Designing a nanobody against a KfrA DNA-binding protein

The target is a KfrA N-terminal DNA-binding domain-containing protein, possibly just one domain of it: MQRVDRLRGLVSVQQEIRVREGLPVRFSARHVAAGLGAELSKGRSAKAPGAALEMIRSWHEHGRIQRDGTLDGIPAWRKAG

The starting binder is a nanobody of 118 residues: EVQLVESGGGLVQPGGSLRLSCAASGYTSSIIEMGWYRQAPGKGREFVAAIDKNGSTDYADSVKGRFTISRDNSKNTVYLQMNSLRAEDTAVYYCAAVVLRPYLLRYWGQGTQVTVSS

Predicted starting complex, target first:
């Protein structure tokens, strides 16, 4: 709960949903950051990498994604079925 | 921009087969994954199958062993072979493409109806 609150001023719930729904089946934080780049204003895009990590942490804690090896040397994930 | 056009839907009896096609056009070199989703009346859109640029595939549990996704030699057309169709497979089937350039965007086709009925 408390960690998720750090994102409320950066992205709306609807933006988070669009980012998650736009991901490929297997993804890394780079894909999440690239999805956030499409949602954020250009003045806020520098926050995309940190926000991507926080989104992944939250999704994993809530059982929405699971670890799936590595992709380009960083952790990879997939949506939990 | 990427445009996606589905074809191959129709009416089929339970146990039958259909093959869906999805042709991508436009800026296709940046597509990293193509796939199929479906939406039954009154339900949300659900994942069916995907194939990435390396040929790796994935399937929803509900269709494993019955559906096969594949891609032609041009890599701009994907197919969904649907065998052993059931009434529960009735839905509008949508093609989707994930594009990375440098933002990540998803594009959708208009959908093709599949109806499995006696």
């Amino acid at each position: 709960m408390q960690r998720v609150d750090r994102l409320r001023g950066l992205v709306s719930v609807q933006q988070e949903i669009r980012v998650r729904e736009g991901l490929p089946v297997r993804f890394s934080a780079r894909h999440v950051a690239a999805g956030l780049g499409a949602e954020l204003s250009k003045g806020r895009s520098a926050k995309a990498p940190g926000a991507a990590l926080e989104m992944i942490r939250s999704w994993h804690e809530h059982g929405r994604i699971q670890r799936d090896g590595t992709l380009d040397g960083i952790p990879a994930w997939r949506k939990a079925g | 921009e990427v445009q996606l056009v589905e074809s191959g839907g129709g009416l089929v009896q339970p146990g039958g087969s259909l093959r869906l096609s999805c042709a991508a056009s436009g800026y296709t070199s940046s597509i990293i994954e193509m796939g199929w989703y479906r939406q039954a009346p009154g339900k949300g859109r659900e994942f069916v199958a995907a194939i990435d640029k390396n040929g790796s595939t994935d399937y929803a549990d509900s269709v494993k062993g019955r559906f096969t996704i594949s891609r032609d030699n041009s890599k701009n057309t994907v197919y969904l072979q649907m065998n052993s169709l059931r009434a529960e497979d009735t839905a509008v089937y949508y093609c989707a493409a994930v594009v990375l350039r440098p933002y990540l965007l998803r594009y959708w086709g208009q959908g093709t109806q599949v109806t499995v009925s006696s």

Residues are numbered sequentially along each chain, not by an antibody scheme. Every structure and every verdict on binding here comes from computation rather than measurement.

The site on the target includes a loop from Leu23 to Arg26, preceded by Glu21 and Gly22 at the end of a helix. Another helix offers His31, Ala34, Gly35, Gly37 and Ala38, mostly residues with little or no side chain. Two charged strand residues, Asp68 and Arg78, complete the surface.

At the start, the binder's Glu33 and Val98 rest on target Pro24, while its Glu33, Phe47 and Asp58 gather around target Val25. Binder Asp58 also forms a salt bridge with target Arg78. From CDR3, Tyr103 and Leu104 cover the target's small helix residues, and Arg106 hydrogen bonds to the target backbone. This design is the first running best, and each step mutates whichever design holds that place.

Step 1. In which direction does binding move with valine 98 to aspartate and tyrosine 103 to tryptophan, both in the binder's CDR3?

Result: Predicted binding deteriorates sharply, and the running best stands. Binder Val98 normally sits against target Pro24, and binder Tyr103 against target Gly37 and Ala38. The variant has no reliable bound position, so its new contacts are unknown. Burying a charge against proline could be costly, as could fitting a larger ring against the helix.

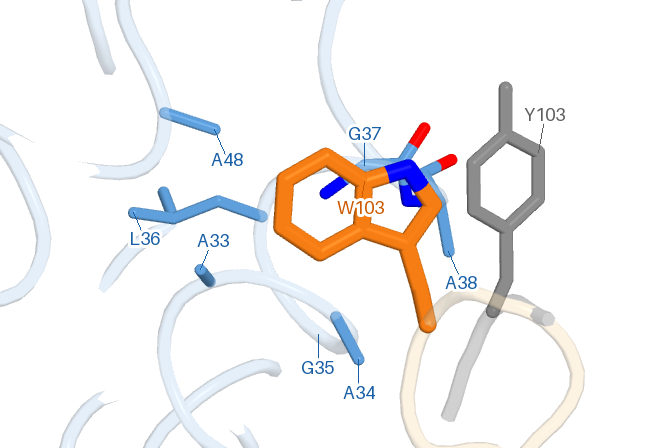
Tyrosine 103 to tryptophan near target Ala34, Gly37 and Ala38, with the old side chain gray, the new one orange and target residues blue. Dashes in these pictures mark polar contacts in a single prediction; the discussion ignores those that don't recur across predictions.

Step 2. How do isoleucine 32 to valine in CDR1 and leucine 104 to phenylalanine in CDR3 alter recognition of the target?

Result: Modelled recognition becomes far worse, and neither is kept. Binder Ile32 only grazes target Pro24 and His31, whereas binder Leu104 nestles against target Leu23, Pro24 and Ala34 and shares a backbone hydrogen bond with that alanine. No convincing complex emerges. A rigid ring may fit poorly where leucine sits, though the valine could contribute.

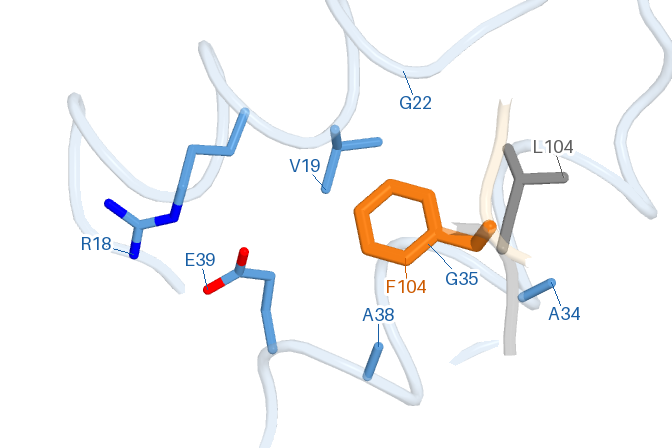
Leucine 104 to phenylalanine, with target Gly22, Ala34, Gly35 and Ala38.

Step 3. Could aspartate 52 to glutamate and serine 56 to arginine in CDR2, with tyrosine 103 to leucine in CDR3, weaken the interaction?

Result: Yes, it is predicted to be much weaker, so the starting design stays. Neither CDR2 residue has a steady partner beforehand, leaving binder Tyr103, on target Gly37 and Ala38, as the only established contact changed. That makes it a suspect, but the variant cannot be placed well enough to check.

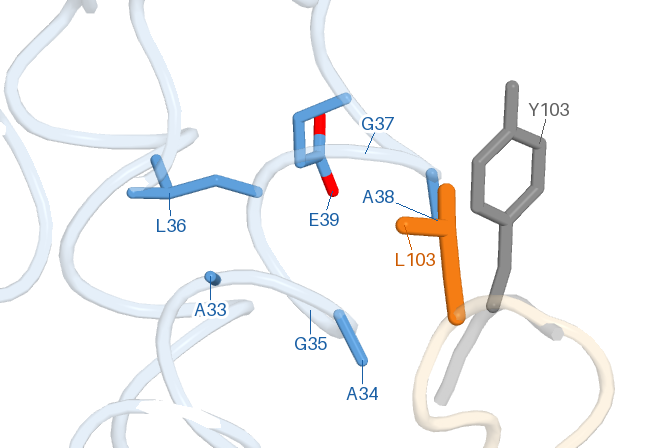
Tyrosine 103 to leucine beside the target stretch from Ala33 to Glu39.

Step 4. Were CDR3 to carry leucine 100 to threonine, proline 102 to aspartate and leucine 105 to isoleucine, how would the binder fare?

Result: It is expected to fare far worse than the running best, and is dropped. Binder Leu100 and Pro102 merely brush target Ala34, and binder Leu105 brushes target Ala38. Such light contacts do not explain why the variant lacks a credible fit. Perhaps these residues help shape the loop.

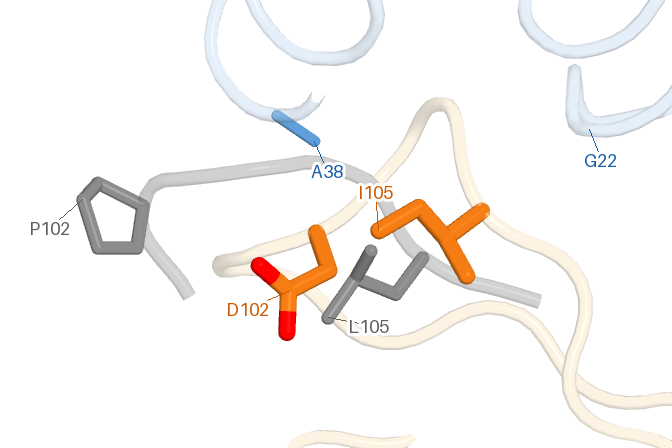
Leucine 105 to isoleucine and proline 102 to aspartate, with target Gly22 and Ala38.

Step 5. If you tried glutamate 33 to valine in CDR1, aspartate 58 to tyrosine in CDR2 and valine 98 to lysine in CDR3, what would you anticipate?

Result: A steep decline in computed binding, and nothing carries forward. The mutations replace binder Glu33, which hydrogen bonds to the backbone of target Val25, and remove the acid paired with target Arg78. They also put a charge where valine meets target Pro24. Any of these could explain the absence of a dependable binding mode.

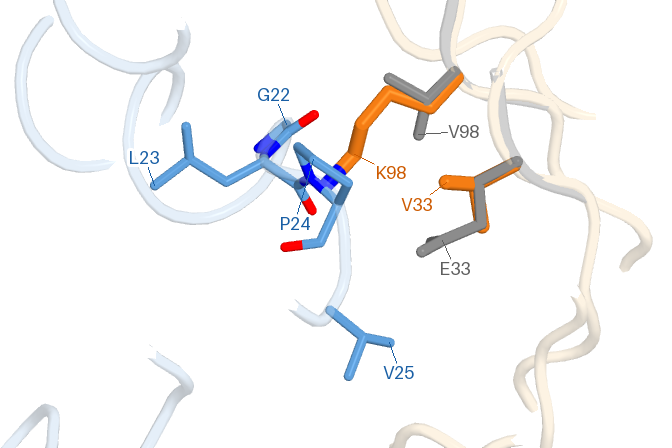
Glutamate 33 to valine and valine 98 to lysine, with target Gly22 through Val25.

Step 6. Which way does binding go with valine 98 to isoleucine, tyrosine 103 to isoleucine and leucine 104 to glutamine, all in CDR3?

Result: Predicted binding falls a long way, leaving the running best unchanged. The original three cover target Leu23, Pro24, Ala34, Gly37 and Ala38, and where their replacements sit is uncertain. Polar glutamine seems ill suited to this nonpolar patch, and isoleucine at 98 may crowd the target proline.

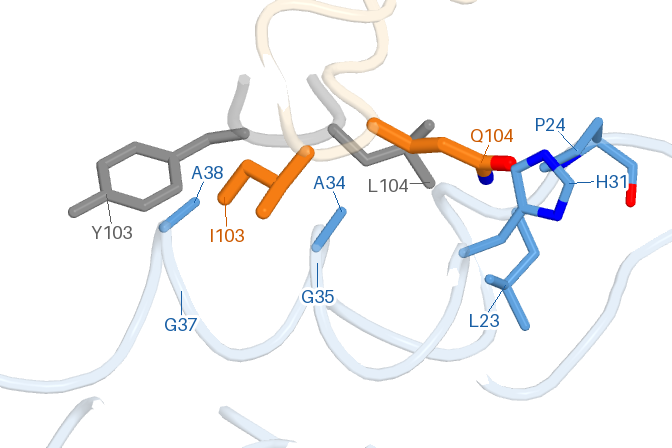
Leucine 104 to glutamine and tyrosine 103 to isoleucine, with target Leu23, Pro24, Ala34 and Ala38.

Step 7. What happens to recognition with tyrosine 103 to leucine and leucine 104 to phenylalanine in CDR3?

Result: Recognition worsens greatly in the model, and the pair is discarded. In effect, the aromatic ring moves from the position facing target Gly37 and Ala38 to the one facing Leu23, Pro24 and Ala34. Both variants with binder Phe104 lack a trustworthy placement, which suggests a preference for leucine, although neither tests it alone.

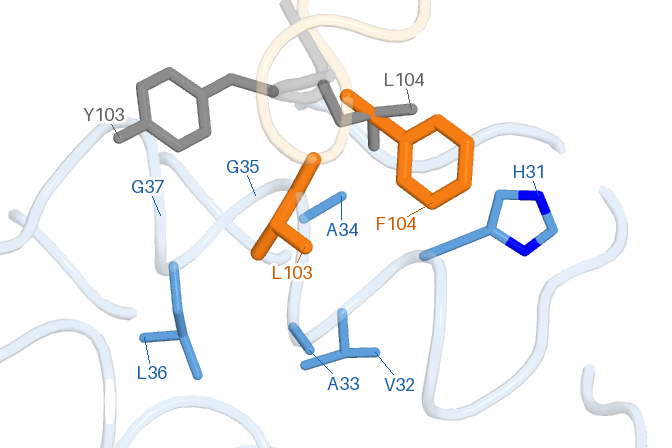
Leucine 104 to phenylalanine and tyrosine 103 to leucine along target His31 to Gly37.

Step 8. Could alanine 50 to serine in CDR2 and tyrosine 103 to phenylalanine in CDR3 weaken the interaction?

Result: Yes, the predicted weakening is large, and both are set aside. One mutation adds a hydroxyl where the binder skims target Val25, and the other removes one from the ring on target Gly37 and Ala38. The contacts do not explain why such small changes leave no well-defined complex.

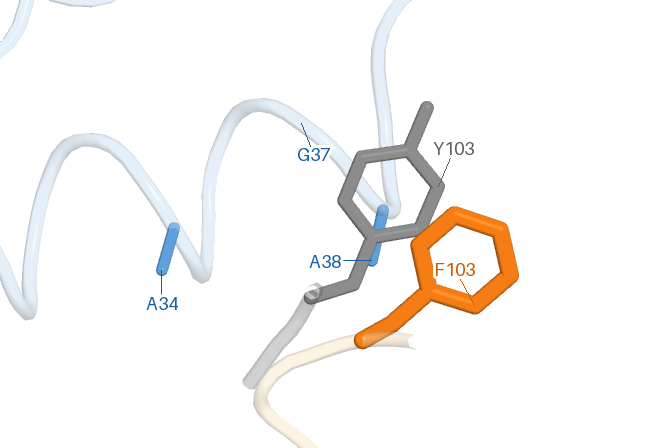
Tyrosine 103 to phenylalanine, with target Ala34, Gly37 and Ala38.

Step 9. How would the binder fare with aspartate 52 to glutamate and serine 56 to arginine in CDR2, plus leucine 105 to arginine in CDR3?

Result: It is predicted to fare better, and becomes the running best. Two previously unengaged positions gain salt bridges, binder Glu52 with target Arg26 and binder Arg56 with target Asp68. Longer side chains plausibly reach partners that the short ones miss. Arg56 also lies against target Arg26 and near target Arg78, like charges that the neighbouring acids may offset.

Binder Arg105 has no lasting contact. Binder Leu104 gains target Gly35 but loses its backbone hydrogen bond, and binder Arg106 comes off target Gly22. Step 3 includes the same CDR2 pair, so its value appears to depend on what CDR3 carries.

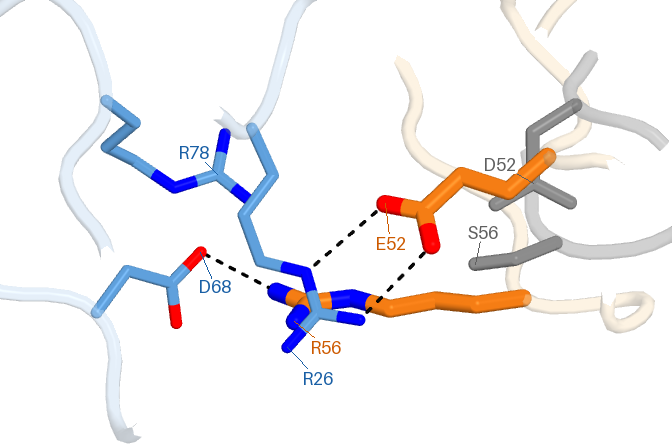
Serine 56 to arginine and aspartate 52 to glutamate, with target Arg26, Asp68 and Arg78.

Step 10. What would you anticipate from glutamate 52 to asparagine in CDR2 and valine 98 to leucine in CDR3?

Result: A large decline in predicted binding, so the step 9 design stays. Neutral asparagine cannot keep the salt bridge to target Arg26, and leucine changes the shape presented to target Pro24. Either may matter, and the bound arrangement is too uncertain to say more.

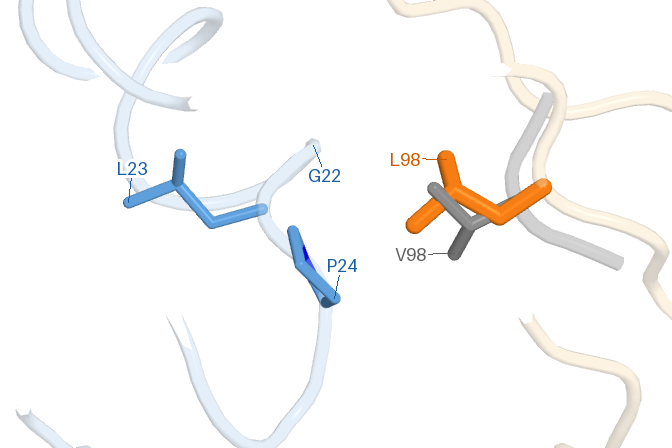
Valine 98 to leucine, with target Gly22, Leu23 and Pro24.

Step 11. In which direction does binding move with arginine 56 to leucine in CDR2 and tyrosine 103 to alanine in CDR3?

Result: Computed binding deteriorates, and neither is kept. Binder Leu56 only grazes target Arg26 and cannot pair with target Asp68, while binder Ala103 scarcely reaches target Ala38. Binder Arg106 regains target Gly22, but the unmutated Glu52 loses its bridge to target Arg26, hinting that the CDR2 salt bridges support each other.

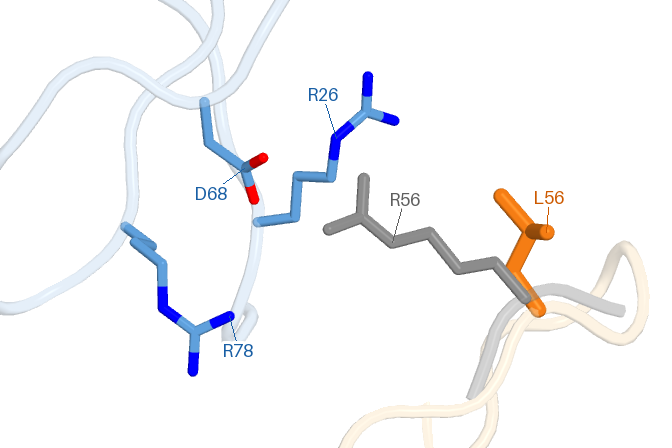
Arginine 56 to leucine, with target Arg26, Asp68 and Arg78.

Step 12. How is recognition altered by aspartate 58 to asparagine in CDR2, with leucine 100 to serine and arginine 106 to proline in CDR3?

Result: Predicted recognition is much poorer, and the running best holds. Asparagine lacks the charge that pairs with target Arg78, and serine replaces a light touch on target His31 and Ala34. Proline cannot donate the hydrogen bonds that binder Arg106 makes to the backbone of target Glu21 and Leu23. These remain likely causes only, since the variant finds no clear seat.

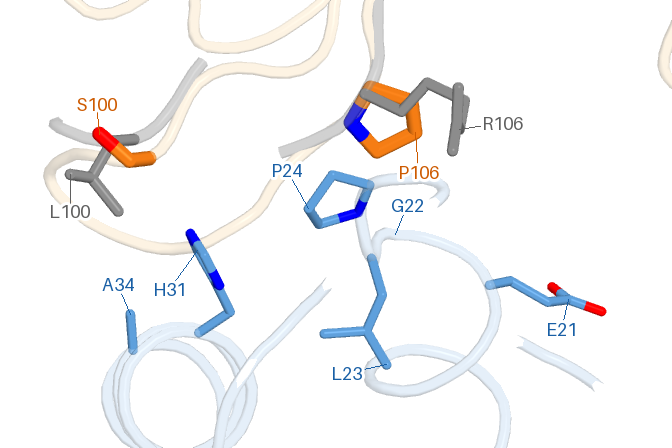
Arginine 106 to proline and leucine 100 to serine, with target Glu21, Leu23, His31 and Ala34.

Step 13. Could leucine 100 to phenylalanine and arginine 106 to leucine, both in CDR3, weaken the interaction?

Result: Yes, it is expected to weaken severely, and both are dropped. Again no reliable complex appears once binder Arg106 is replaced. A leucine side chain cannot hydrogen bond to the target backbone, which offers a cause shared with step 12, but both steps also change binder Leu100 near target His31 and Ala34.

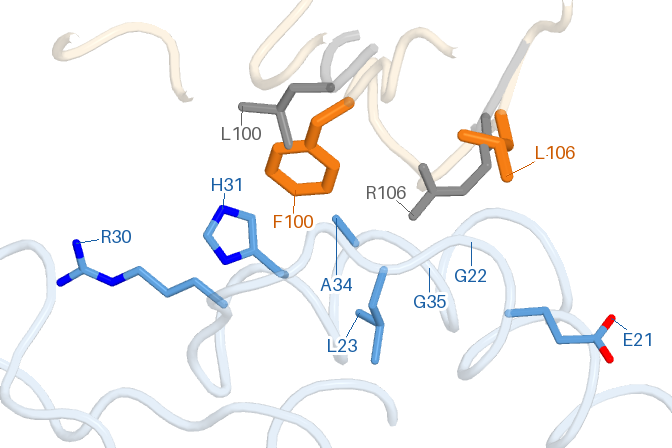
Arginine 106 to leucine and leucine 100 to phenylalanine, with target Glu21, Leu23, His31 and Ala34.

Step 14. Were CDR2 to carry glutamate 52 to aspartate and arginine 56 to serine, how would the binder compare with the running best?

Result: Far worse in the prediction, so Glu52 and Arg56 stay. With the starting residues restored, neither position holds a steady contact, and the bridges to target Arg26 and Asp68 vanish. Because binder Arg105 remains, this isolates the CDR2 pair as necessary for the gain in step 9. Aspartate has the same charge as glutamate, so reach appears to matter too.

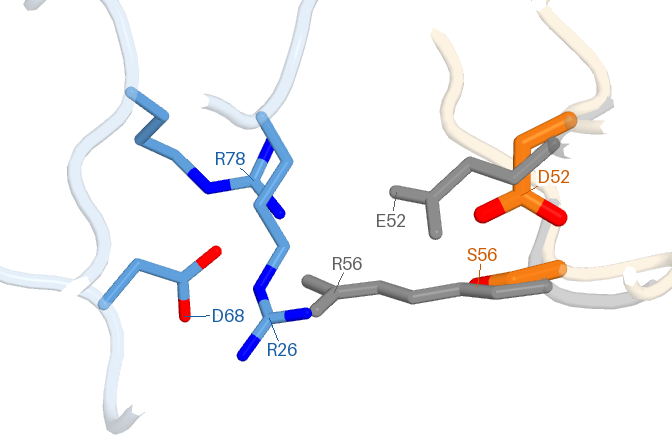
Arginine 56 to serine and glutamate 52 to aspartate, with target Arg26, Asp68 and Arg78.

Step 15. If you tried proline 102 to glycine and tyrosine 103 to leucine in CDR3, what would you expect?

Result: An improvement in predicted binding, giving a new running best. Binder Leu103 covers target Gly37 and Ala38, where the tyrosine in the step 9 design covers only Ala38, and binder Gly102 lightly meets target Ala34. Binder Leu104 recovers its backbone hydrogen bond to that alanine, and binder Arg106 returns to target Gly22.

Leu103 also appears in the losing variants of steps 3 and 7, both with Pro102. Flexible glycine may let the loop settle with leucine against the helix, though those variants differ elsewhere too.

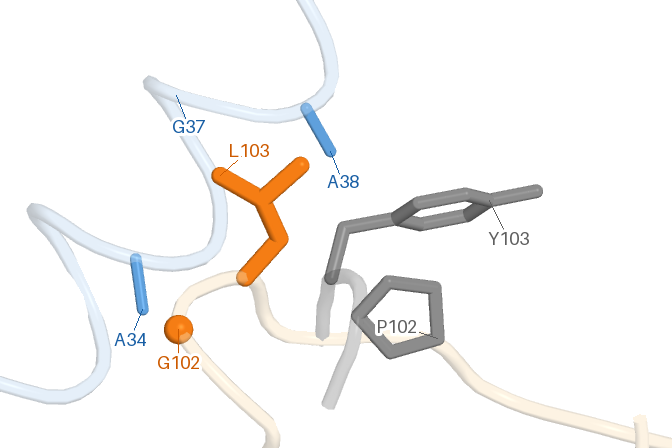
Tyrosine 103 to leucine and proline 102 to glycine, with target Ala34, Gly37 and Ala38.

Step 16. Which way does binding go with aspartate 58 to glycine in CDR2 and leucine 103 to valine in CDR3?

Result: Modelled binding goes down, and neither is kept. Binder Val103 still lies on target Gly37 and Ala38, but binder Gly58 gives up both target Val25 and the bridge to target Arg78. The bridge from binder Glu52 to target Arg26 also disappears. The contacts point toward position 58, without clearing the valine.

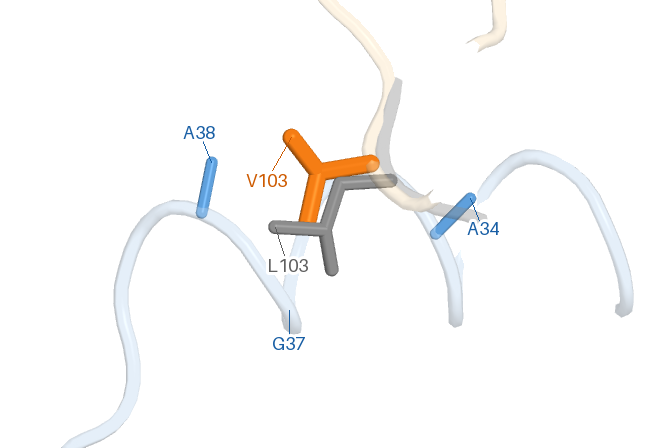
Leucine 103 to valine, with target Ala34, Gly37 and Ala38.

The best design overall comes from step 15 and differs from the start at Glu52, Arg56, Gly102, Leu103 and Arg105. It is predicted to be far better than the starting nanobody, with moderate confidence in its modelled interface.

Its sequence is: EVQLVESGGGLVQPGGSLRLSCAASGYTSSIIEMGWYRQAPGKGREFVAAIEKNGRTDYADSVKGRFTISRDNSKNTVYLQMNSLRAEDTAVYYCAAVVLRGLLRRYWGQGTQVTVSS

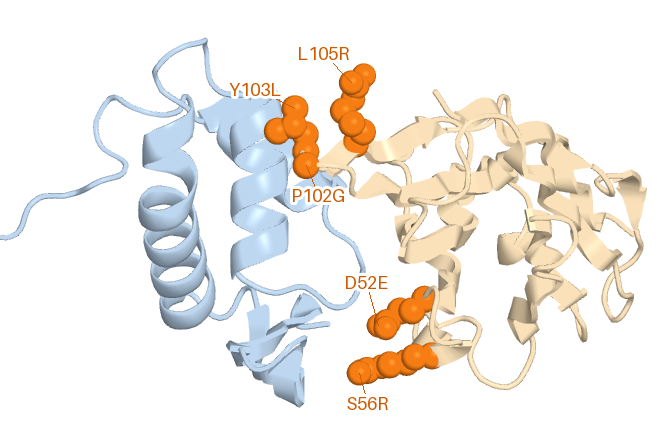
The whole final complex, with the target pale blue, the binder pale orange and side chains that differ from the start as orange spheres.

For this target, the predictions favor a CDR2 with complementary charges and enough reach: Glu52 for target Arg26, Arg56 for target Asp68 and Asp58 for target Arg78. Around target Pro24 and Val25, they favor keeping the binder's nonpolar Ile32, Phe47 and Val98, along with Glu33 and its hydrogen bond. In CDR3 they favor a flexible Gly102 followed by leucines at 103 and 104 against the target helix, and Arg106 as a donor to the backbone of target Glu21 and Leu23.

The predictions argue against shortening or neutralising the charged CDR2 residues, putting charge or extra bulk at binder position 98, making 104 aromatic or polar, and replacing Arg106. Since every step combines mutations, these are inferences about individual positions, and the firmest support is for Glu52 and Arg56 as a pair.